User: My target is a helix-turn-helix transcriptional regulator: MKKKEDLPDCPVATTLQILGSKWKLFIIKDLLVRPWRFNELKNDLDGISQKVLTQSLRSMEEDGIIVRREIESRPPKIVEYALSPLGETLRPLIDEMRKWGNYYKTQVTK

The starting design is an antibody Fv: VH: EVQLVQSGAEVKKPGASVKVSCKASGYDFTSSYIHWVRQAPGQGLEWIGGIFVLGSAPRYRRKFQGRVTMTADTSTSTVYMELSSLRSEDTAVYYCTRFNVKQSSFYFDYWGQGTLVTVSS VL: DVQVTQSPSSLSASVGDRVTITCRSSQSLKFINGKNQLSWYLHKPGKAPQLLIYGASNLESGVPDRFSGSGSGTDFTLTISSLQPEDFATYYCLQSLISPLTFGQGTKVEIK

Backbone model:
Amino acid sequence: MKKKEDLPDCPVATTLQILGSKWKLFIIKDLLVRPWRFNELKNDLDGISQKVLTQSLRSMEEDGIIVRREIESRPPKIVEYALSPLGETLRPLIDEMRKWGNYYKTQVTK
Amino acid sequence: EVQLVQSGAEVKKPGASVKVSCKASGYDFTSSYIHWVRQAPGQGLEWIGGIFVLGSAPRYRRKFQGRVTMTADTSTSTVYMELSSLRSEDTAVYYCTRFNVKQSSFYFDYWGQGTLVTVSS
Amino acid sequence: DVQVTQSPSSLSASVGDRVTITCRSSQSLKFINGKNQLSWYLHKPGKAPQLLIYGASNLESGVPDRFSGSGSGTDFTLTISSLQPEDFATYYCLQSLISPLTFGQGTKVEIK
């Protein structure tokens, strides 16, 4: 995790630094439903490359948003990604983003 | 002073539902988690699930999925746990507890007094 | 799910004894910030559980310093340096890193 002194003073800027990728937000949206395996996430996130998914998951783990969990330790190992207790606190934010996105759609002229 | 005060004991028949309340005071309720833990007679502590008070979807232990509903009412600073399709093995003392996540340290710091739910024919 | 196993399941001890209870997790509880997400609770019949130790080794405010916690990763220990009459209770560890949250099965400390 980054130290407090290395984070932006502005709270909104801090949020953008941690979540500022559409792929991270989509991963969080999926993980709010259940834990997922790597290949499940790759298949669900249309257009994501394996490299970008790997980098996103690594970054999110380093920021304490997700954890890996082993379902089977013996080979072949089965690993899932899940939100950490810290990551679970993002649920209201994702909900508000969804609400505002729907509101915005009602404001654009067809 | 942080306090969690639960509703009183309940006696229910198999197949019924029970709704236990947990009223919080002495802290900022809107930025908190409440989890539920039970203890059946002669058994250990069992985690049921938890809700972030401002969140839209709680997390439940798999064995309770489909039978438990957790909700929060910010206007009364109260969390509810409803358990349906009651069985005799659901006889237990049910606790609400505050789950700390501050400074990325995760633990239960304050507990309600417990609510005995008895399921008998 | 993360399995958490306590040892022993019960023990008999006298006032003044040193008591050691262990907790073993099926996978590491060390979070990315270096903190072990393992806590210890005391539980007496008819009372709510009481937090003793959080983060494996941090003594909760108001808890006597005869209680201490140690360990990292998968292996953790609760120690009571000199058992007092009020310490006869059941003790639980909790892993809180990975949902579902899981308690150890409990250790009952009884008077000899």
């Amino acid at each position: 995790m980054k130290k407090k002194e290395d984070l932006p003073d502005c709270p909104v800027a801090t949020t953008l630094q941690i979540l500022g990728s559409k792929w991270k937000l989509f991963i969080i949206k999926d993980l709010l439903v259940r834990p997922w395996r790597f290949n499940e996430l790759k298949n669900d996130l249309d257009g994501i490359s394996q490299k970008v998914l790997t980098q996103s998951l690594r970054s999110m783990e380093e920021d304490g948003i997700i954890v890996r969990r082993e379902i089977e330790s013996r080979p072949p190992k089965i690993v899932e990604y899940a939100l950490s207790p810290l990551g679970e606190t993002l649920r209201p934010l994702i909900d508000e983003m969804r609400k505002w996105g729907n509101y915005y759609k009602t404001q654009v002229t067809k | 002073e942080v306090q969690l005060v639960q509703s009183g004991a309940e006696v229910k028949k198999p197949g019924a539902s029970v709704k236990v309340s947990c009223k919080a005071s002495g802290y900022d309720f809107t930025s908190s988690y409440i989890h539920w833990v039970r203890q059946a007679p002669g058994q250990g502590l069992e985690w049921i699930g938890g809700i972030f008070v401002l969140g839209s979807a709680p997390r439940y232990r798999r064995k309770f999925q489909g039978r438990v509903t957790m909700t929060a009412d910010t206007s009364t600073s109260t969390v509810y746990m409803e358990l349906s399709s009651l069985r005799s093995e659901d006889t237990a003392v049910y606790y609400c507890t505050r789950f700390n996540v501050k400074q990325s340290s995760f633990y239960f710091d304050y507990w309600g007094q417990g609510t005995l739910v008895t399921v008998s024919s | 799910d993360v399995q958490v196993t306590q040892s022993p399941s019960s023990l008999s001890a006298s006032v003044g004894d040193r008591v050691t209870i262990t907790c073993r997790s099926s996978q590491s509880l060390k979070f990315i910030n270096g903190k072990n997400q393992l806590s210890w609770y005391l539980h007496k019949p008819g009372k709510a559980p009481q937090l003793l130790i959080y983060g494996a080794s941090n003594l909760e405010s108001g808890v006597p310093d005869r209680f201490s916690g140690s360990g990292s990763g998968t292996d953790f220990t609760l120690t009571i340096s000199s058992l007092q009459p009020e310490d006869f209770a059941t003790y639980y560890c909790l892993q809180s890193l990975i949902s579902p949250l899981t308690f150890g099965q409990g250790t009952k400390v009884e008077i000899k």

How does it sit?

Model: Numbering runs sequentially along each chain. Antibody residues are marked heavy or light, and all others are the target's. Heavy F99, V101 and F106 gather around P85, in a target loop. On the adjoining helix, heavy Y33 meets T89, heavy F52 meets P92, and heavy R59 forms a salt bridge with E88. The light chain covers M1, E62, G64, S84 and the strand residues V67 and R69. All structures and binding changes here are computed predictions, not laboratory measurements.

User: What happens with heavy S to L at position 104 and light L to Y at position 97?

Model: Heavy S104 grazes M1 and L86, and light L97 rests on V67. The mutant ranks far higher and becomes the reference, the design that new substitutions build on and are compared with. In a shifted pose, heavy L104 meets D63, while light Y97 keeps V67 and hydrogen-bonds to the R68 backbone. Both the packing and the bond may help, but their shares are unknown.

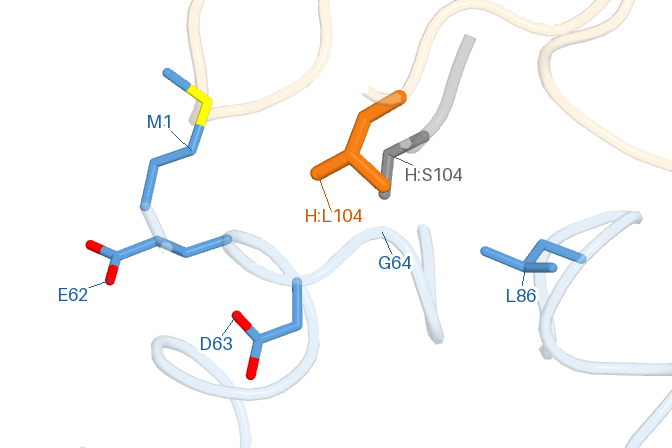
Heavy S to L at position 104 near M1, D63 and G64, with the old binder overlaid on the new pose (old side chain gray, new orange, target blue). Only one of the repeated predictions is pictured each time, with dashes for its possible hydrogen bonds; some don't hold up in repeat predictions, and the text doesn't count them.

User: And heavy Y to F at position 33 with light F to I at position 31?

Model: Heavy Y33 touches T89 and hydrogen-bonds to the P85 backbone, while light F31 lies against G64 and V67. The pair is predicted to strengthen binding and is carried forward. Heavy F33 keeps only T89, light I31 skims V67, and heavy V101 gains L86. These contacts do not readily explain the improvement.

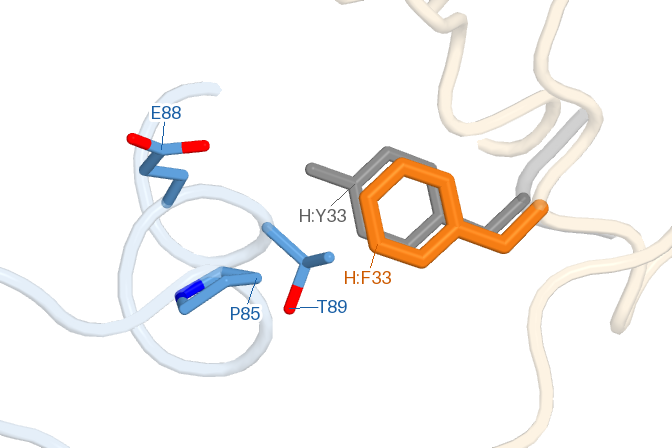
Heavy Y to F at position 33, beside P85, E88 and T89.

User: What about heavy A to L at position 57 and heavy Q to F at position 103?

Model: Heavy A57 sits on P92 and heavy Q103 on M1. This is a much poorer predicted binder, so the reference stays. Heavy L57 meets R91 instead, and heavy F103 finds no lasting partner. The added bulk may fit badly at either site.

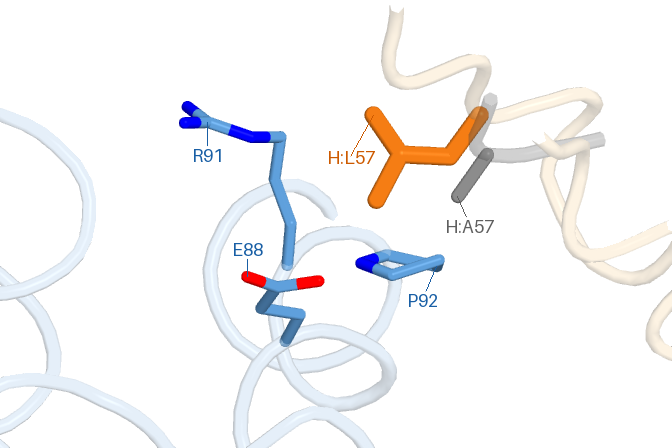
Heavy A to L at position 57, with E88, R91 and P92.

User: Suppose the heavy chain takes F to Y at position 33, L to P at position 54 and A to S at position 57?

Model: Heavy F33 contacts T89, while heavy A57 rests on P92 and heavy L54 just brushes it. The predicted effect is positive, making this the reference. The new residues keep the same contacts, and heavy Y33 does not regain its backbone bond. Proline might stiffen the loop, but the contacts offer no clear cause.

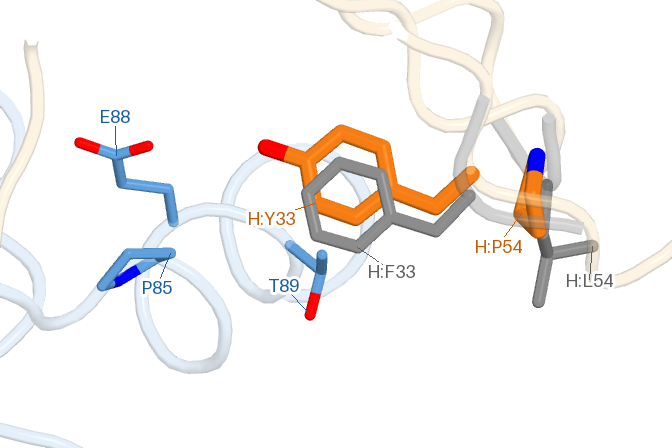
Heavy F to Y at position 33 and L to P at position 54, with P85, E88 and T89.

User: How about heavy G to L at position 55, heavy L to S at position 104 and light Y to L at position 97?

Model: Heavy G55 grazes P92, heavy L104 covers M1, D63 and G64, and light Y97 holds V67 and the R68 backbone. The mutant ranks lower and is dropped. Heavy L55 reaches P92, heavy S104 bonds to the M1 backbone, and light L97 touches V67 and R69. These gains probably fail to replace the lost packing and R68 bond.

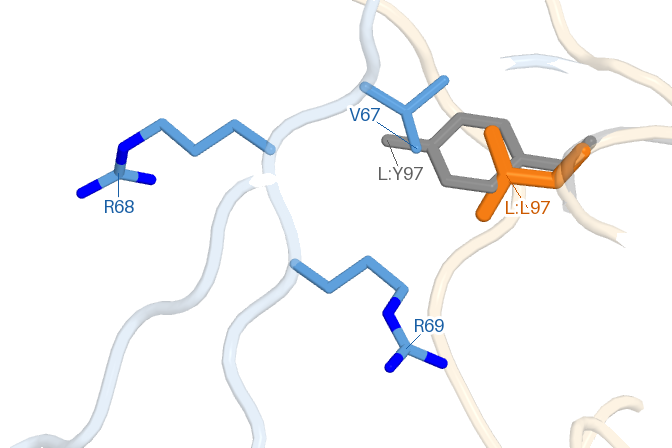
Light Y to L at position 97, alongside V67, R68 and R69.

User: What follows from heavy F to W at position 106 and light Y to W at position 97?

Model: Heavy F106 lies across S84, P85 and L86, and light Y97 engages V67 and R68. The pair is predicted to destabilize the complex greatly, and the reference stands. The antibody cannot be placed reliably, so its new contacts are unknown. Two larger rings may crowd the interface.

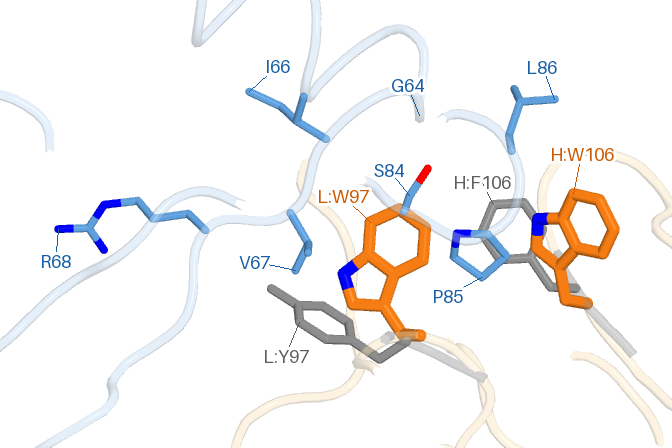
Light Y to W at position 97 and heavy F to W at position 106, with V67, R68, S84 and P85.

User: And heavy F to R at position 99 with light I to L at position 31?

Model: Heavy F99 presses on P85, while light I31 hardly reaches V67. This mutant ranks far lower and is set aside. Both new residues keep those contacts, but heavy L104 loses D63 and G64, and heavy F106 loses S84. A charge beside the nonpolar proline plausibly unsettles the heavy loop, though the light substitution could contribute.

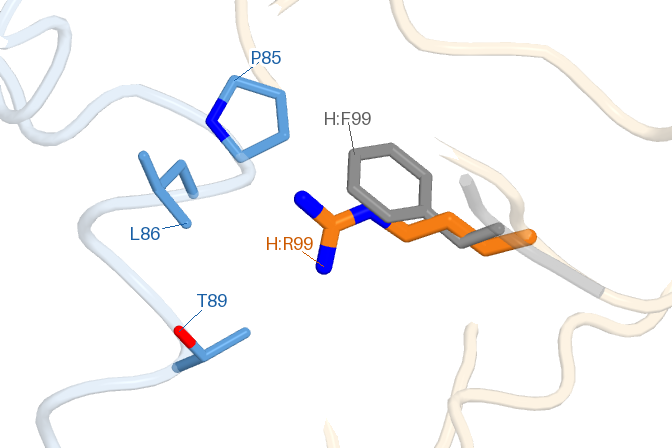
Heavy F to R at position 99, near P85, L86 and T89.

User: What of heavy F to L at position 52, heavy Q to S at position 103 and light Q to E at position 27?

Model: Heavy F52 covers T89 and P92. Heavy Q103 skims M1, and light Q27 skims R68, R69 and E70. The set is predicted to weaken binding sharply and is not kept. The pose differs, with neither new heavy residue holding the target and light E27 forming a salt bridge to R98. Losing the aromatic ring may release the helix, or the new charge may favor another placement.

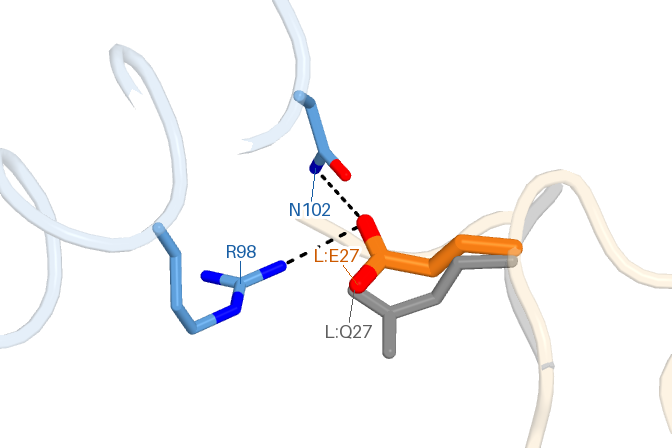
Light Q to E at position 27 near target R98 and N102, with the old binder overlaid on the new pose.

User: How do heavy L to S at position 104 and light I to T at position 98 fare?

Model: Heavy L104 spans M1, D63 and G64, and light I98 spans V67 and R69. The predicted effect is negative, leaving the reference in place. Heavy S104 retains only M1, and light T98 only R69. The smaller polar side chains seem to cover too little surface.

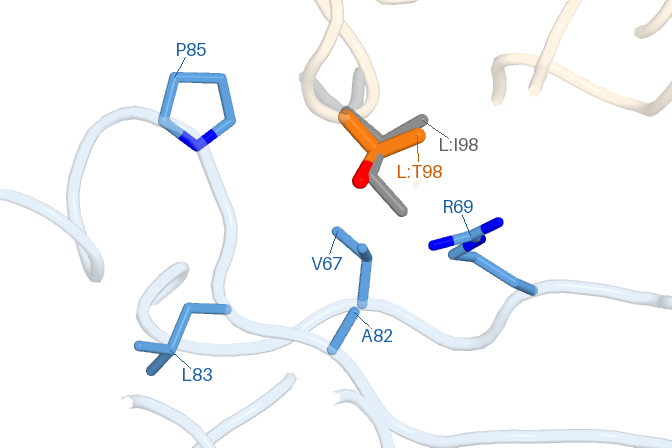
Light I to T at position 98, with V67, R69 and A82.

User: What if the heavy chain has S to T at position 57, R to G at position 59 and F to Y at position 106?

Model: Heavy S57 touches P92, heavy R59 pairs with E88, and heavy F106 covers S84 through L86. This is a poorer predicted binder and is not adopted. Heavy T57 adds R91, heavy Y106 trades S84 for a bond to the G64 backbone, and heavy G59 has no stable contact. Leaving E88 uncovered is one possible cost.

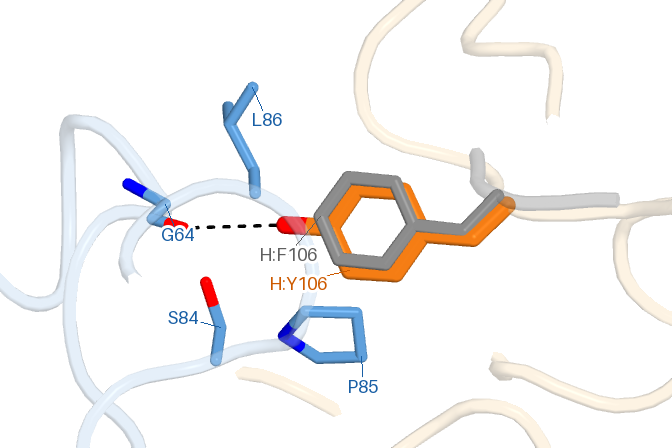
Heavy F to Y at position 106, among G64, S84, P85 and L86.

User: And heavy F to Y at position 99 with light I to T at position 32?

Model: Heavy F99 meets P85, and light I32 lies along E61 and E62. The mutant ranks lower, so the reference holds. Both replacements keep their partners, but heavy F106 loses S84 and P85. The added tyrosine hydroxyl may disturb that cluster, although its effect is not isolated.

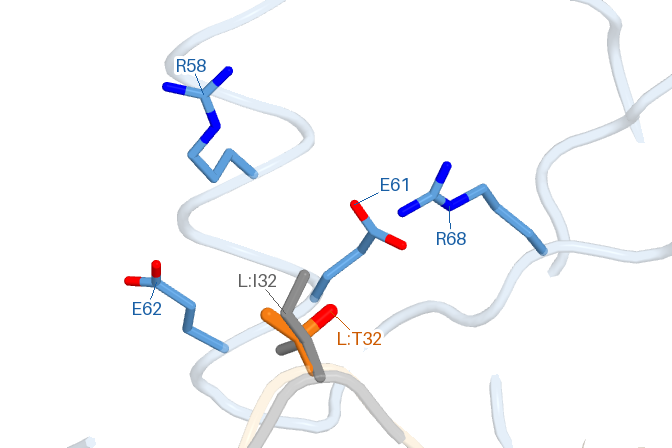
Light I to T at position 32, near R58, E61 and E62.

User: What about light Q to Y at position 27 and light Y to W at position 97?

Model: Light Q27 brushes R68 through E70, while light Y97 touches V67 and bonds to R68. The pair is predicted to weaken binding and is discarded. Light Y27 lies on R69 and E70, bonding to the latter's backbone, and light W97 contacts I66, V67 and S84. Wider packing may not make up for the missing R68 bond.

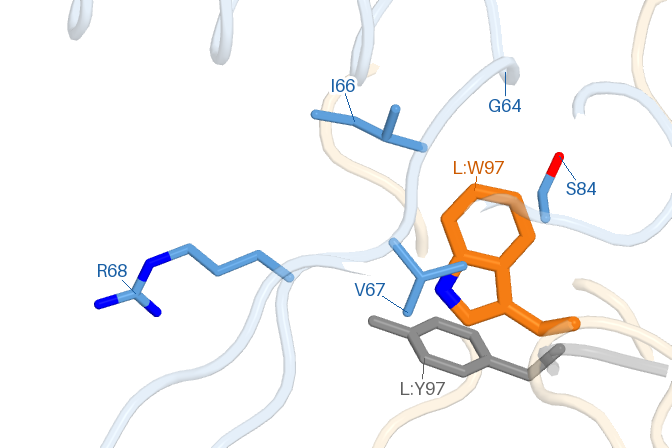
Light Y to W at position 97, with I66, V67, R68 and S84.

User: What comes of heavy L to D at position 104 and light N to Q at position 33?

Model: Both old residues touch M1, and heavy L104 also reaches D63 and G64. Predicted binding is about unchanged, and the reference remains. Heavy D104 rests on M1 and bonds to its backbone, while light Q33 bonds to the E61 and E62 backbones. These hydrogen bonds may offset the lost leucine packing.

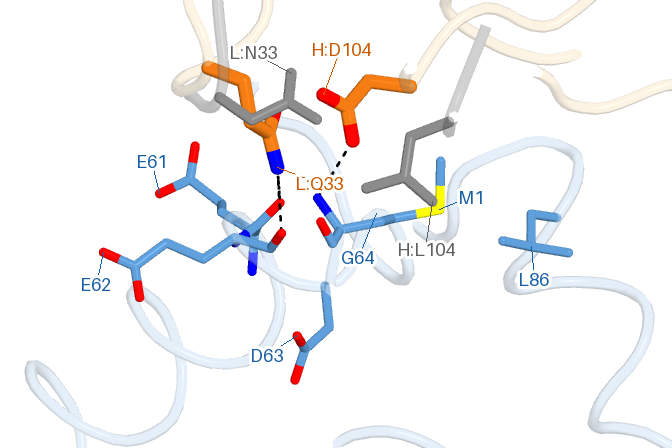
Heavy L to D at position 104 and light N to Q at position 33, with M1, E61, E62 and D63.

User: And heavy R to Y at position 59 with heavy F to M at position 106?

Model: Heavy R59 makes the E88 salt bridge, and heavy F106 covers S84 through L86. The mutant ranks about level and does not replace the reference. Heavy Y59 still leans on E88, and heavy M106 keeps P85 and L86. This suggests that filling these sites matters more than the charge or the phenyl ring.

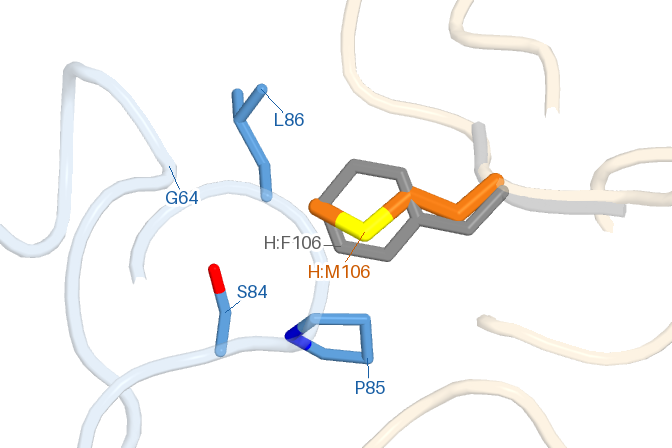
Heavy F to M at position 106, beside S84, P85 and L86.

User: Which design ranks highest overall?

Model: The current reference, a far better predicted binder than the start: VH: EVQLVQSGAEVKKPGASVKVSCKASGYDFTSSYIHWVRQAPGQGLEWIGGIFVPGSSPRYRRKFQGRVTMTADTSTSTVYMELSSLRSEDTAVYYCTRFNVKQLSFYFDYWGQGTLVTVSS VL: DVQVTQSPSSLSASVGDRVTITCRSSQSLKIINGKNQLSWYLHKPGKAPQLLIYGASNLESGVPDRFSGSGSGTDFTLTISSLQPEDFATYYCLQSYISPLTFGQGTKVEIK

It differs from the start by heavy P54, S57 and L104 and light I31 and Y97, and its interface is modelled with confidence.

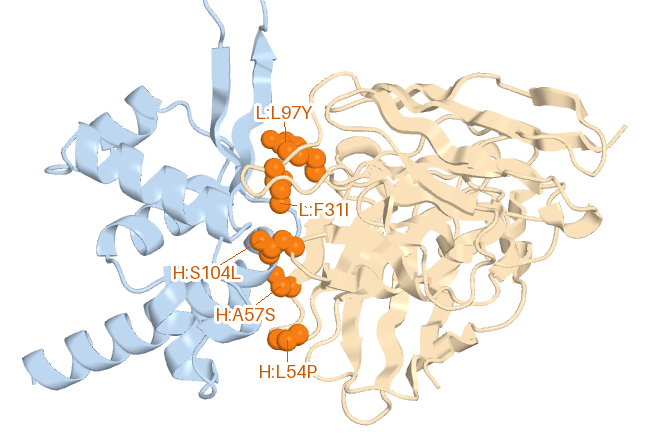
The whole final complex, target pale blue and binder pale orange, with side chains that differ from the start as orange spheres.

User: What does this target want from a binder?

Model: Substitutions come in groups here, so single-position preferences are inferences. The predictions favor nonpolar cover around P85, with F at heavy 99 and F or M at heavy 106. Along the E88 to P92 helix, they favor aromatic rings at heavy 33 and 52, a small residue at heavy 57, and R or Y reaching E88 from heavy 59. On the strand, they favor light Y97, which combines packing with a backbone hydrogen bond, beside nonpolar light I98. Heavy 104 suits L, with D tolerated alongside light Q33.

The predictions disfavor mutants carrying W at light 97, R or Y at heavy 99, or W or Y at heavy 106. They also disfavor those that give up packing through heavy L52, G59 or S104, or light T98.